# Substitutions in a nanobody against TonB

The target was the energy transducer TonB from Telluribacter, possibly a single domain of it: MKRQLMLLLALAGLWTMAGTPAAYAQSEEKIYTEVDKSPEFPGGVRAMYEYLARNIQYPTMAARNKVQGKVMTTFVVGEDGTIRDITVKSGVNKEVDQEAVRVIKRMPKWVPGELQGQRVAVQYNLPINFQVE

The starting nanobody, numbered sequentially rather than by an antibody scheme, was: QVQLQESGGGVVGPGGSLRLACAFSGRITSNDNIAWFRQTPGEERDFVAAIYDFNDATSYGDFVEGRFTITRDNAKNTVNLQMNFLKPEDTADYYCAAFNVGGLKDGYRYWGQGTQVTVSS

Predicted complex (target, then binder):
């Protein structure tokens, strides 16, 4: 495939291909939704909820106007535990949704998910309930 | 108005079982996170178990060691704590509490009155 592009010139690329191509050829990452061990916030689900409680800053105008509801977020926990590709599948409004994204983005690295003993990238769904009291 | 009410406490021998219930009403709904704590006189509250609004995820204090199970019954508006293989060390007042992570800092906002569990030898 790429080596045939090299028909162009592939001769010099032979040595380069041996050195690096495997890493480049695996740029397409599989993202799993069902695994043997789900990814986990460090310290477990209780630690995650304590993090959310400490770090959520209810947007001032949303609180005043009693805007509330559940923000359904999704993100990828990578093989190295980093969080990426944060999206809101079902939101409340711009301010509340942005706050949900902000707190997820600032999370520490997670414990990655596992499939058949291997660390894998996993799509994780997290609802965050914003409630004015 | 009572928003959380515990029941099911009592006296039991070692190795026995009890089932506690936390009935909730008012502002507390099935979308709230509910936890159980326990306290002996003069001590800080110990975390026992929690059930979260996210996929009914649960967590347990280390001392539980698989002996307790927390469940939610939305039809009855209760969160229940099944306590098996009780030890004298489990003797305490048991409280349920509700909390919400969205925009509030610093812990649990609503507490029940407590129910006493006594495990006597």
């Amino acid at each position: 495939m790429k080596r045939q592009l090299m028909l162009l010139l592939a001769l010099a690329g032979l040595w380069t291909m041996a050195g690096t191509p495997a890493a480049y050829a695996q740029s397409e990452e599989k993202i799993y939704t069902e695994v043997d061990k789900s990814p986990e916030f460090p310290g477990g689900v209780r630690a995650m909820y304590e993090y959310l409680a400490r770090n959520i800053q209810y947007p001032t105008m949303a609180a005043r106007n009693k805007v509330q509801g559940k923000v359904m977020t999704t993100f990828v926990v990578g093989e190295d535990g980093t969080i990426r590709d944060i999206t809101v599948k079902s939101g409340v409004n711009k301010e509340v949704d942005q706050e949900a994204v902000r707190v997820i983005k600032r999370m520490p690295k997670w414990v990655p998910g596992e499939l058949q003993g291997q660390r894998v990238a996993v799509q994780y769904n997290l609802p965050i309930n914003f409630q004015v009291e | 108005q009572v928003q959380l009410q515990e029941s099911g406490g009592g006296v039991v021998g070692p190795g026995g079982s009890l089932r506690l219930a936390c009935a909730f009403s008012g502002r507390i709904t099935s979308n709230d996170n509910i936890a159980w704590f326990r306290q002996t006189p003069g001590e800080e509250r110990d975390f026992v178990a929690a059930i979260y609004d996210f996929n009914d995820a649960t967590s347990y204090g280390d001392f539980v060691e698989g002996r307790f199970t927390i469940t939610r019954d939305n039809a009855k508006n209760t969160v229940n704590l099944q306590m098996n293989f009780l030890k004298p060390e489990d003797t305490a007042d048991y409280y349920c509490a509700a909390f919400n992570v969205g925009g509030l800092k610093d812990g649990y906002r609503y507490w029940g009155q407590g129910t006493q569990v006594t495990v006597s030898s």

Every structure and every effect on binding described here was computed, and none was measured.

1. The first candidate changed D to N at position 56 and R to N at position 109, and was predicted to bind worse. Position 56, in CDR2, made no lasting contact either way. In CDR3, R109 had rested against the target's E133, and the shorter, neutral N did not. Losing a positive charge beside that acid was a plausible cause, though neither substitution was tested alone.

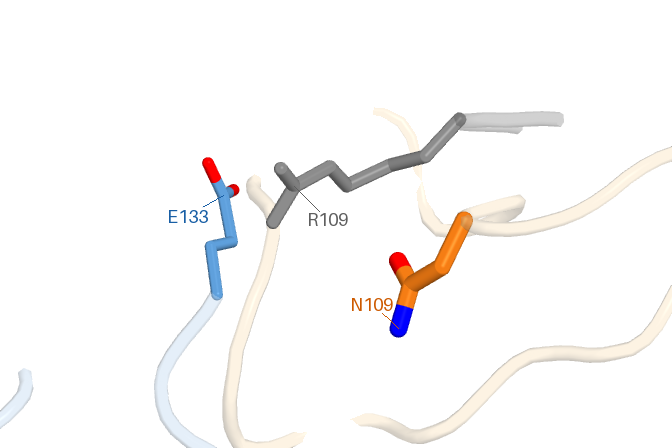
R to N at position 109 near the target's E133, with the old side chain gray, the new one orange and target residues blue. Only one of the repeated predictions is pictured each time, with dashes for its possible hydrogen bonds; a bond that most other predictions lack is treated as absent in the text.

2. Bearing V to R at position 101, the binder was expected to bind far less strongly. V101, in CDR3, had nestled against Y49, L52 and A53 on a target helix, and with R the complex could not be placed reliably. A long, charged side chain presumably fitted poorly on that largely nonpolar patch.

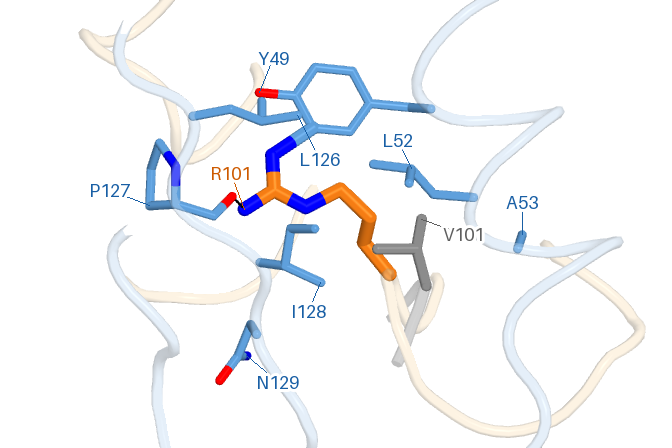
V to R at position 101, with the target's Y49, L52, A53 and L126 to N129.

3. The computed effect of D to S at position 32 was roughly neutral. This CDR1 residue had only grazed the target's Q131, and S made no regular contact. Elsewhere, the binder's R27 gained a backbone hydrogen bond to Q131, while its F54 left the target's Y124. The acid seemed to contribute little, and the starting sequence remained the working design.

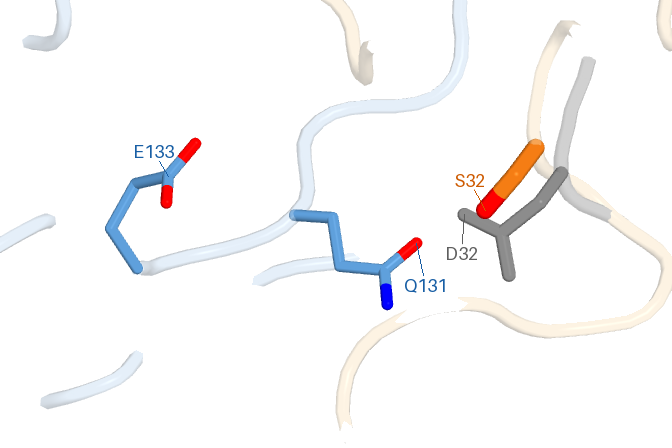
D to S at position 32, with the target's Q131 and E133.

4. Taken together, N to K at position 33 and S to L at position 59 gave a candidate predicted to bind far less tightly. N33, in CDR1, had lain against the target's Y49, and S59, in CDR2, had brushed V45 and R46. No dependable pose emerged. Both replacements were larger and either might have crowded the helix, but their effects could not be separated.

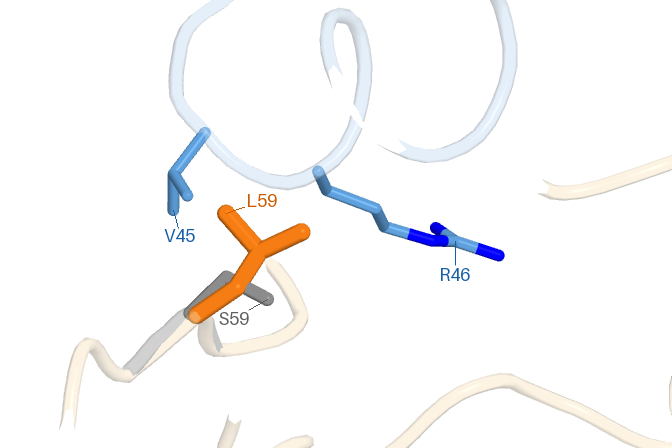
S to L at position 59, laid onto the earlier design's pose, with the target's V45 and R46.

5. For Y to T at position 52, the binding prediction was a large loss. The ring of Y52, in CDR2, had covered V45, R46 and Y49 on the target helix, and the variant had no convincing placement. T was probably too small to replace that broad aromatic surface.

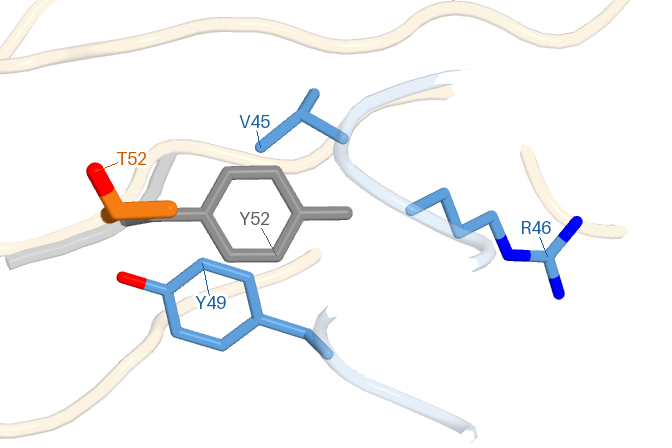
Y to T at position 52, laid onto the earlier design's pose, with the target's V45, R46 and Y49.

6. G to D at position 102 left the nanobody a weaker binder in the prediction. G102, in CDR3, had hovered close to the target's I56, Y58 and N129 to Q131. The variant's pose was uncertain, but a carboxylate so near nonpolar side chains and backbone carbonyls may have been costly.

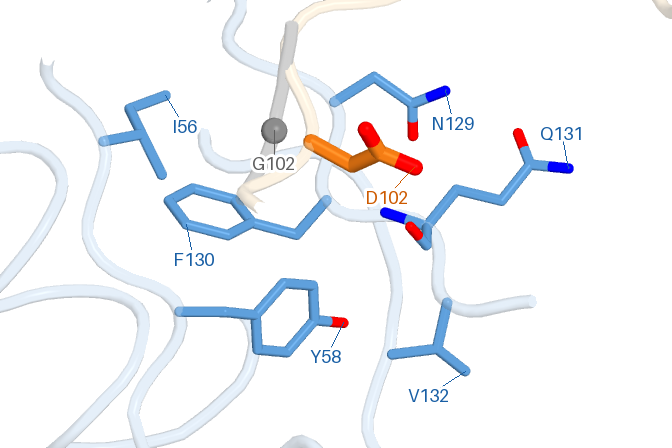
G to D at position 102, with the target's I56, Y58 and N129 to V132.

7. The variant with D to S at position 53 probably bound worse, according to the model. The binder's D53, in CDR2, had formed a hydrogen bond with the target's Y49, and with S no reliable complex was found. Shortening the side chain and removing its charge may both have mattered.

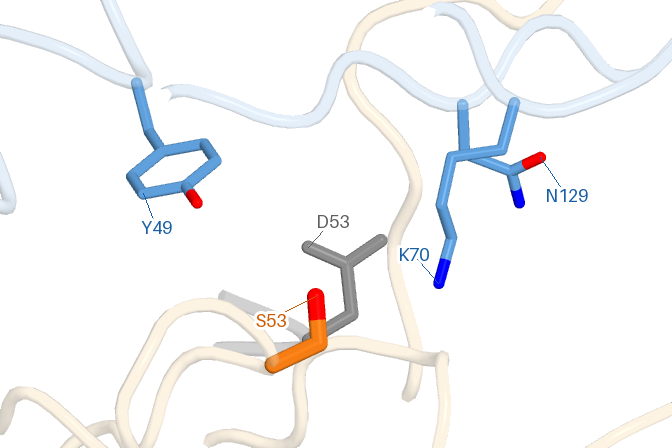
D to S at position 53, with the target's Y49, K70 and N129.

8. With L to F at position 104 and R to S at position 109, the binder was expected to bind less strongly. In CDR3, L104 had only skimmed the target's A53, while R109 had met E133. The new pose was unresolved. As in the first candidate, removing R109 accompanied a decline, but here the bulkier F could also have been responsible.

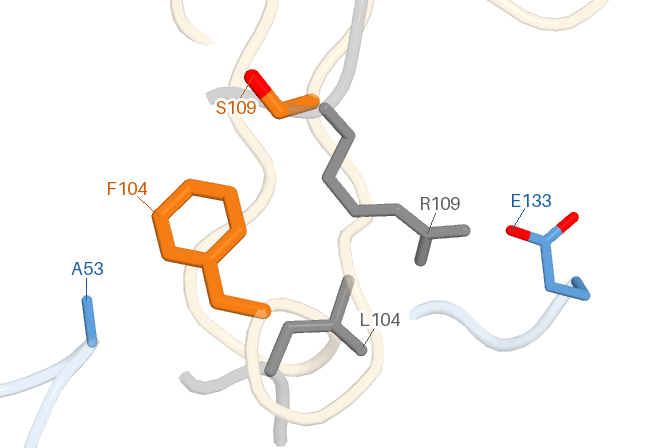
L to F at position 104 and R to S at position 109, with the target's A53 and E133.

9. The modelled effect of N to E at position 100 with Y to H at position 110 was negative. Within CDR3, N100 had leaned on the target's Q131 and hydrogen-bonded to its backbone, and Y110 had lain against E133. The variant could not be positioned with confidence. An added acid near E133, or a smaller ring against it, might have explained the decline.

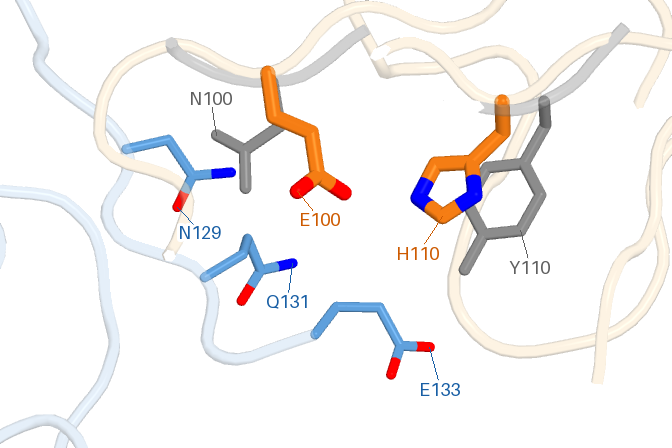
N to E at position 100 and Y to H at position 110, with the target's N129, Q131 and E133.

10. Taken alone, D to R at position 106 was predicted to tighten binding. D106, in CDR3, had no regular partner, whereas R reached the target's R54, lying against it and hydrogen-bonding to its backbone. The binder's N100 also gained contacts with N129 and Q131, and G102 paired backbone to backbone with Q131. The long side chain, able to donate hydrogen bonds, may have steadied the whole loop. This candidate became the working design.

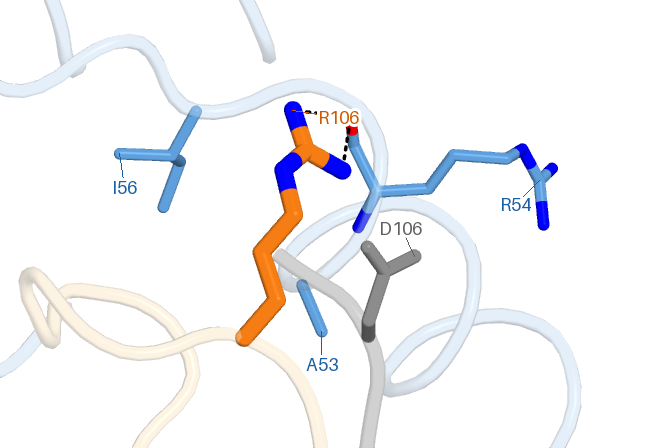
D to R at position 106, with the target's A53, R54 and I56.

11. The computed verdict on V to I at position 101 was a loss of binding. I kept the contacts with the target's Y49, L52 and A53 but touched I128 instead of I56, and the binder's R106 no longer lay against the target's R54. Even an extra methylene group seemed enough to shift how CDR3 sat.

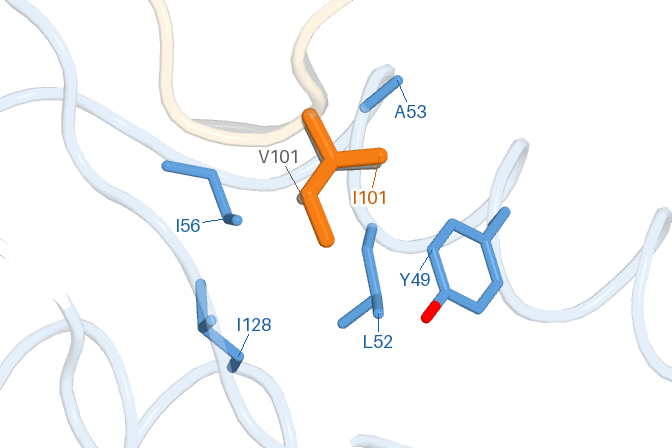
V to I at position 101, with the target's Y49, L52, A53, I56 and I128.

12. V to W at position 101 made for a much weaker predicted binder. Where V had fitted among the target's Y49, L52, A53 and I56, W yielded no trustworthy pose. Since R, I and W were all larger than V and all fared worse, limited room was the simplest inference.

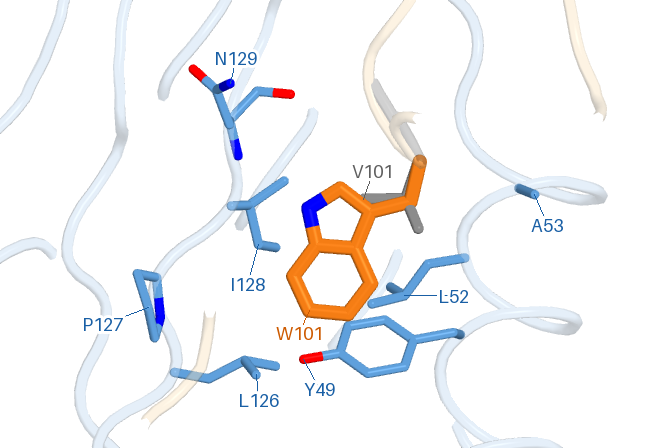
V to W at position 101, with the target's Y49, L52, A53 and L126 to N129.

13. The variant combining F to S at position 54 and G to R at position 102 was predicted to bind far worse. The binder's F54, in CDR2, had rested on the target strand at Y124, N125 and P127, with a backbone hydrogen bond to Y49. G102 had paired with the backbone of N129 and Q131. No credible complex remained, perhaps from losing nonpolar surface at one site, adding bulk and charge at the other, or both.

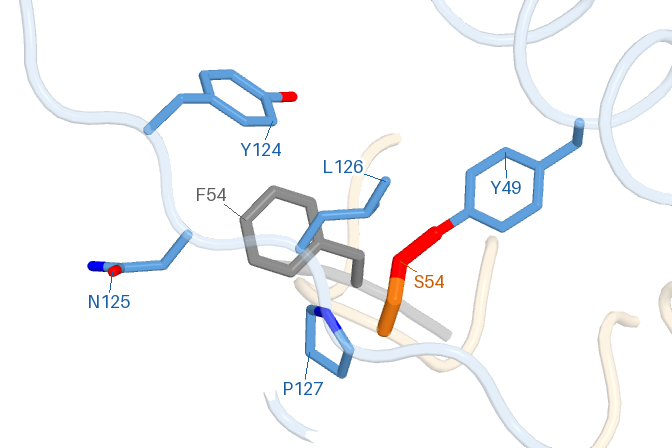
F to S at position 54, with the target's Y49 and Y124 to P127.

14. Carrying R to K at position 27 and N to D at position 33, both in CDR1, the binder was expected to hold the target less strongly. R27 had formed a salt bridge with the target's E133, which K only grazed, and D33 lacked the contact N33 had made with Y49. The binder's D53 traded its hydrogen bond to Y49 for a salt bridge with K70, while Y52 lost R46 and V101 lost I56. The loosening appeared widespread and could not be assigned to either substitution.

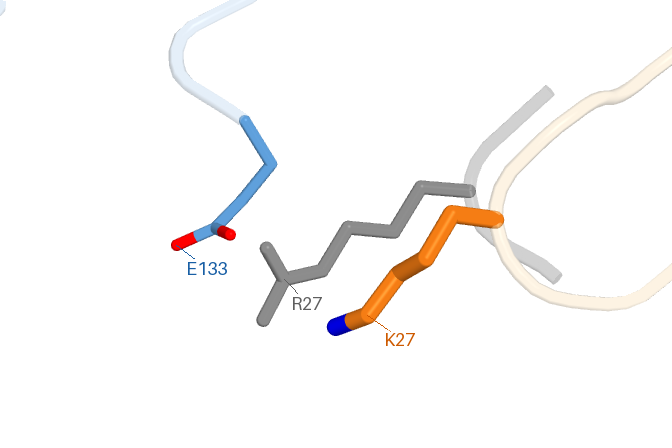
R to K at position 27, with the target's E133.

15. The predicted effect of F to V at position 54 was positive. V sat against the target's Y49, Y124, L126 and P127, giving up N125 and the backbone hydrogen bond to Y49. The binder's N31 reached K70, and its D53 switched from Y49 to a salt bridge with K70, although R106 lost hold of the target's R54. A compact nonpolar side chain seemed to fit better between helix and strand, and the substitution joined R106 in the working design.

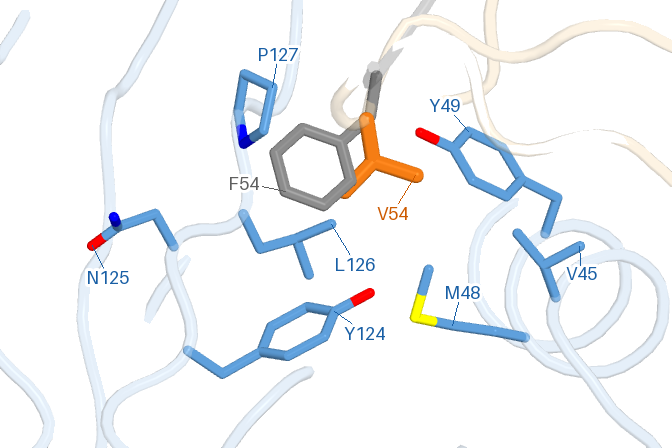
F to V at position 54, with the target's V45, M48, Y49 and Y124 to P127.

16. On its own, S to P at position 59 was predicted to weaken binding. P pressed against the target's V45, which S had only brushed, and the binder's R27 and D53 gained contacts with Q131 and P127, respectively. However, L104 in CDR3 lost a backbone hydrogen bond with Q131. The contacts did not clearly explain the result, though proline may have strained the backbone of CDR2.

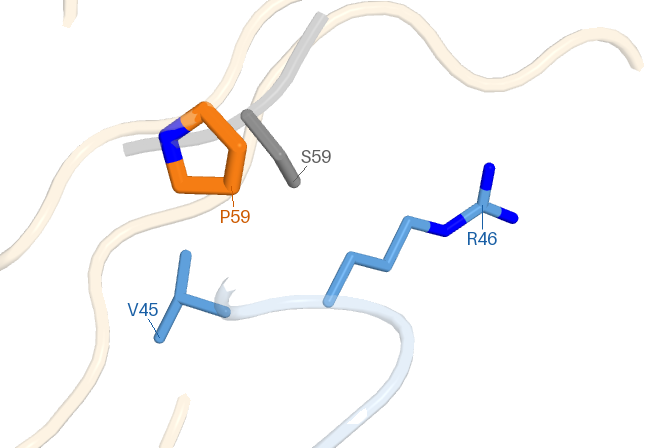
S to P at position 59, with the target's V45 and R46.

17. For G to S at position 102 with L to P at position 104, the binding prediction was a gain. S102 settled against the target's Y58 and F130 and hydrogen-bonded to the backbone of N129 and Q131. L104 had by then been touching Y58, A63 and V132 and pairing with Q131, whereas P only skimmed E133. The binder's F99 took over the target's A53 from V101, and N100 lost contacts with N129 and Q131. A small, neutral hydroxyl may have suited a site where D and R had not, and proline may have stiffened the loop, but neither could be credited alone. Both entered the working design.

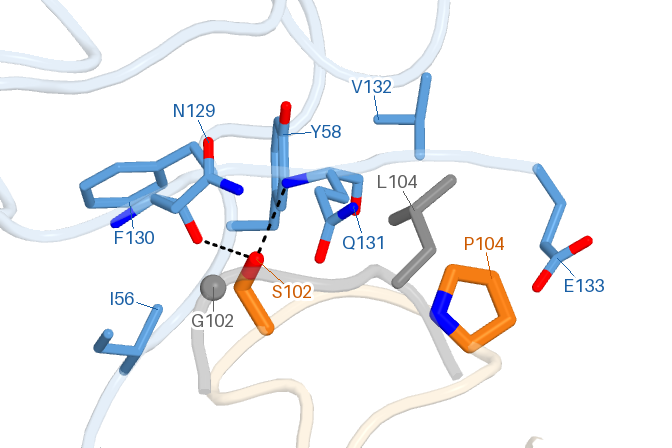
G to S at position 102 and L to P at position 104, with the target's I56, Y58 and N129 to E133.

18. F to L at position 99 left an about equally good binder by prediction. In CDR3, F99 had touched the target's Y49 and A53, and L kept only Y49. Nonpolar contact with Y49 apparently sufficed without a ring, and the working design stayed unchanged.

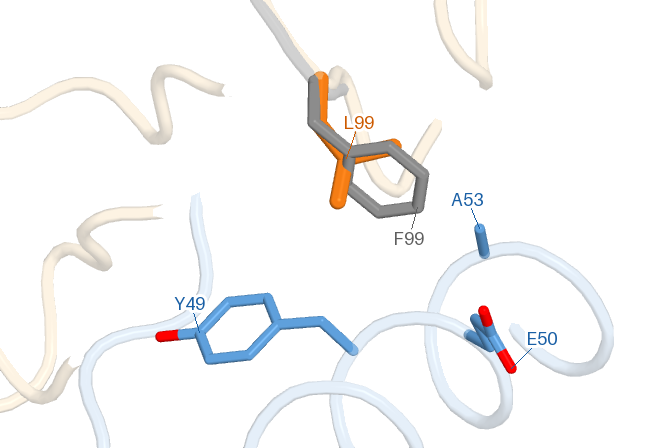
F to L at position 99, with the target's Y49, E50 and A53.

The best design overall was candidate 17, carrying V54, S102, P104 and R106. It had a confidently modelled interface and was predicted to bind far better than the start. Its sequence was: QVQLQESGGGVVGPGGSLRLACAFSGRITSNDNIAWFRQTPGEERDFVAAIYDVNDATSYGDFVEGRFTITRDNAKNTVNLQMNFLKPEDTADYYCAAFNVSGPKRGYRYWGQGTQVTVSS

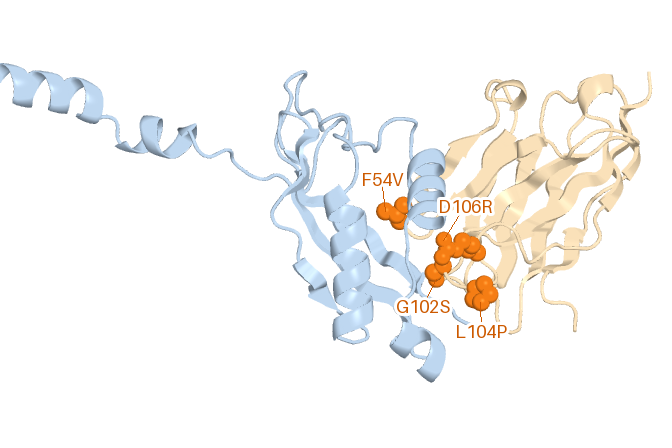
The final complex, with the target pale blue, the binder pale orange and the side chains that differ from the start as orange spheres.

The predictions favored a binder that surrounded the target's Y49 with closely fitted, mostly nonpolar side chains. That meant a broad aromatic at binder position 52 over V45, R46 and Y49, a compact V at 54 reaching the strand at Y124, L126 and P127, and a V at 101 against Y49, L52 and I56. Position 99 accepted either F or L.

Around that core, they favored specific polar contacts. The binder's D53 and N31 engaged the target's K70, and a small, neutral S102, accompanied by P104, bonded to the backbone of N129 and Q131. R106 ended up hydrogen-bonded to the backbone of the target's A53 and I56, and the binder's K105 lay against E133.

They disfavored enlarging position 101, charging 102, shrinking 52 to T, replacing the acid at 53 with S and placing proline at 59. Changes to the binder's R27, N33, N100, R109 and Y110, and S at 54, also accompanied predicted losses, but only in pairs, so those cautions were less certain.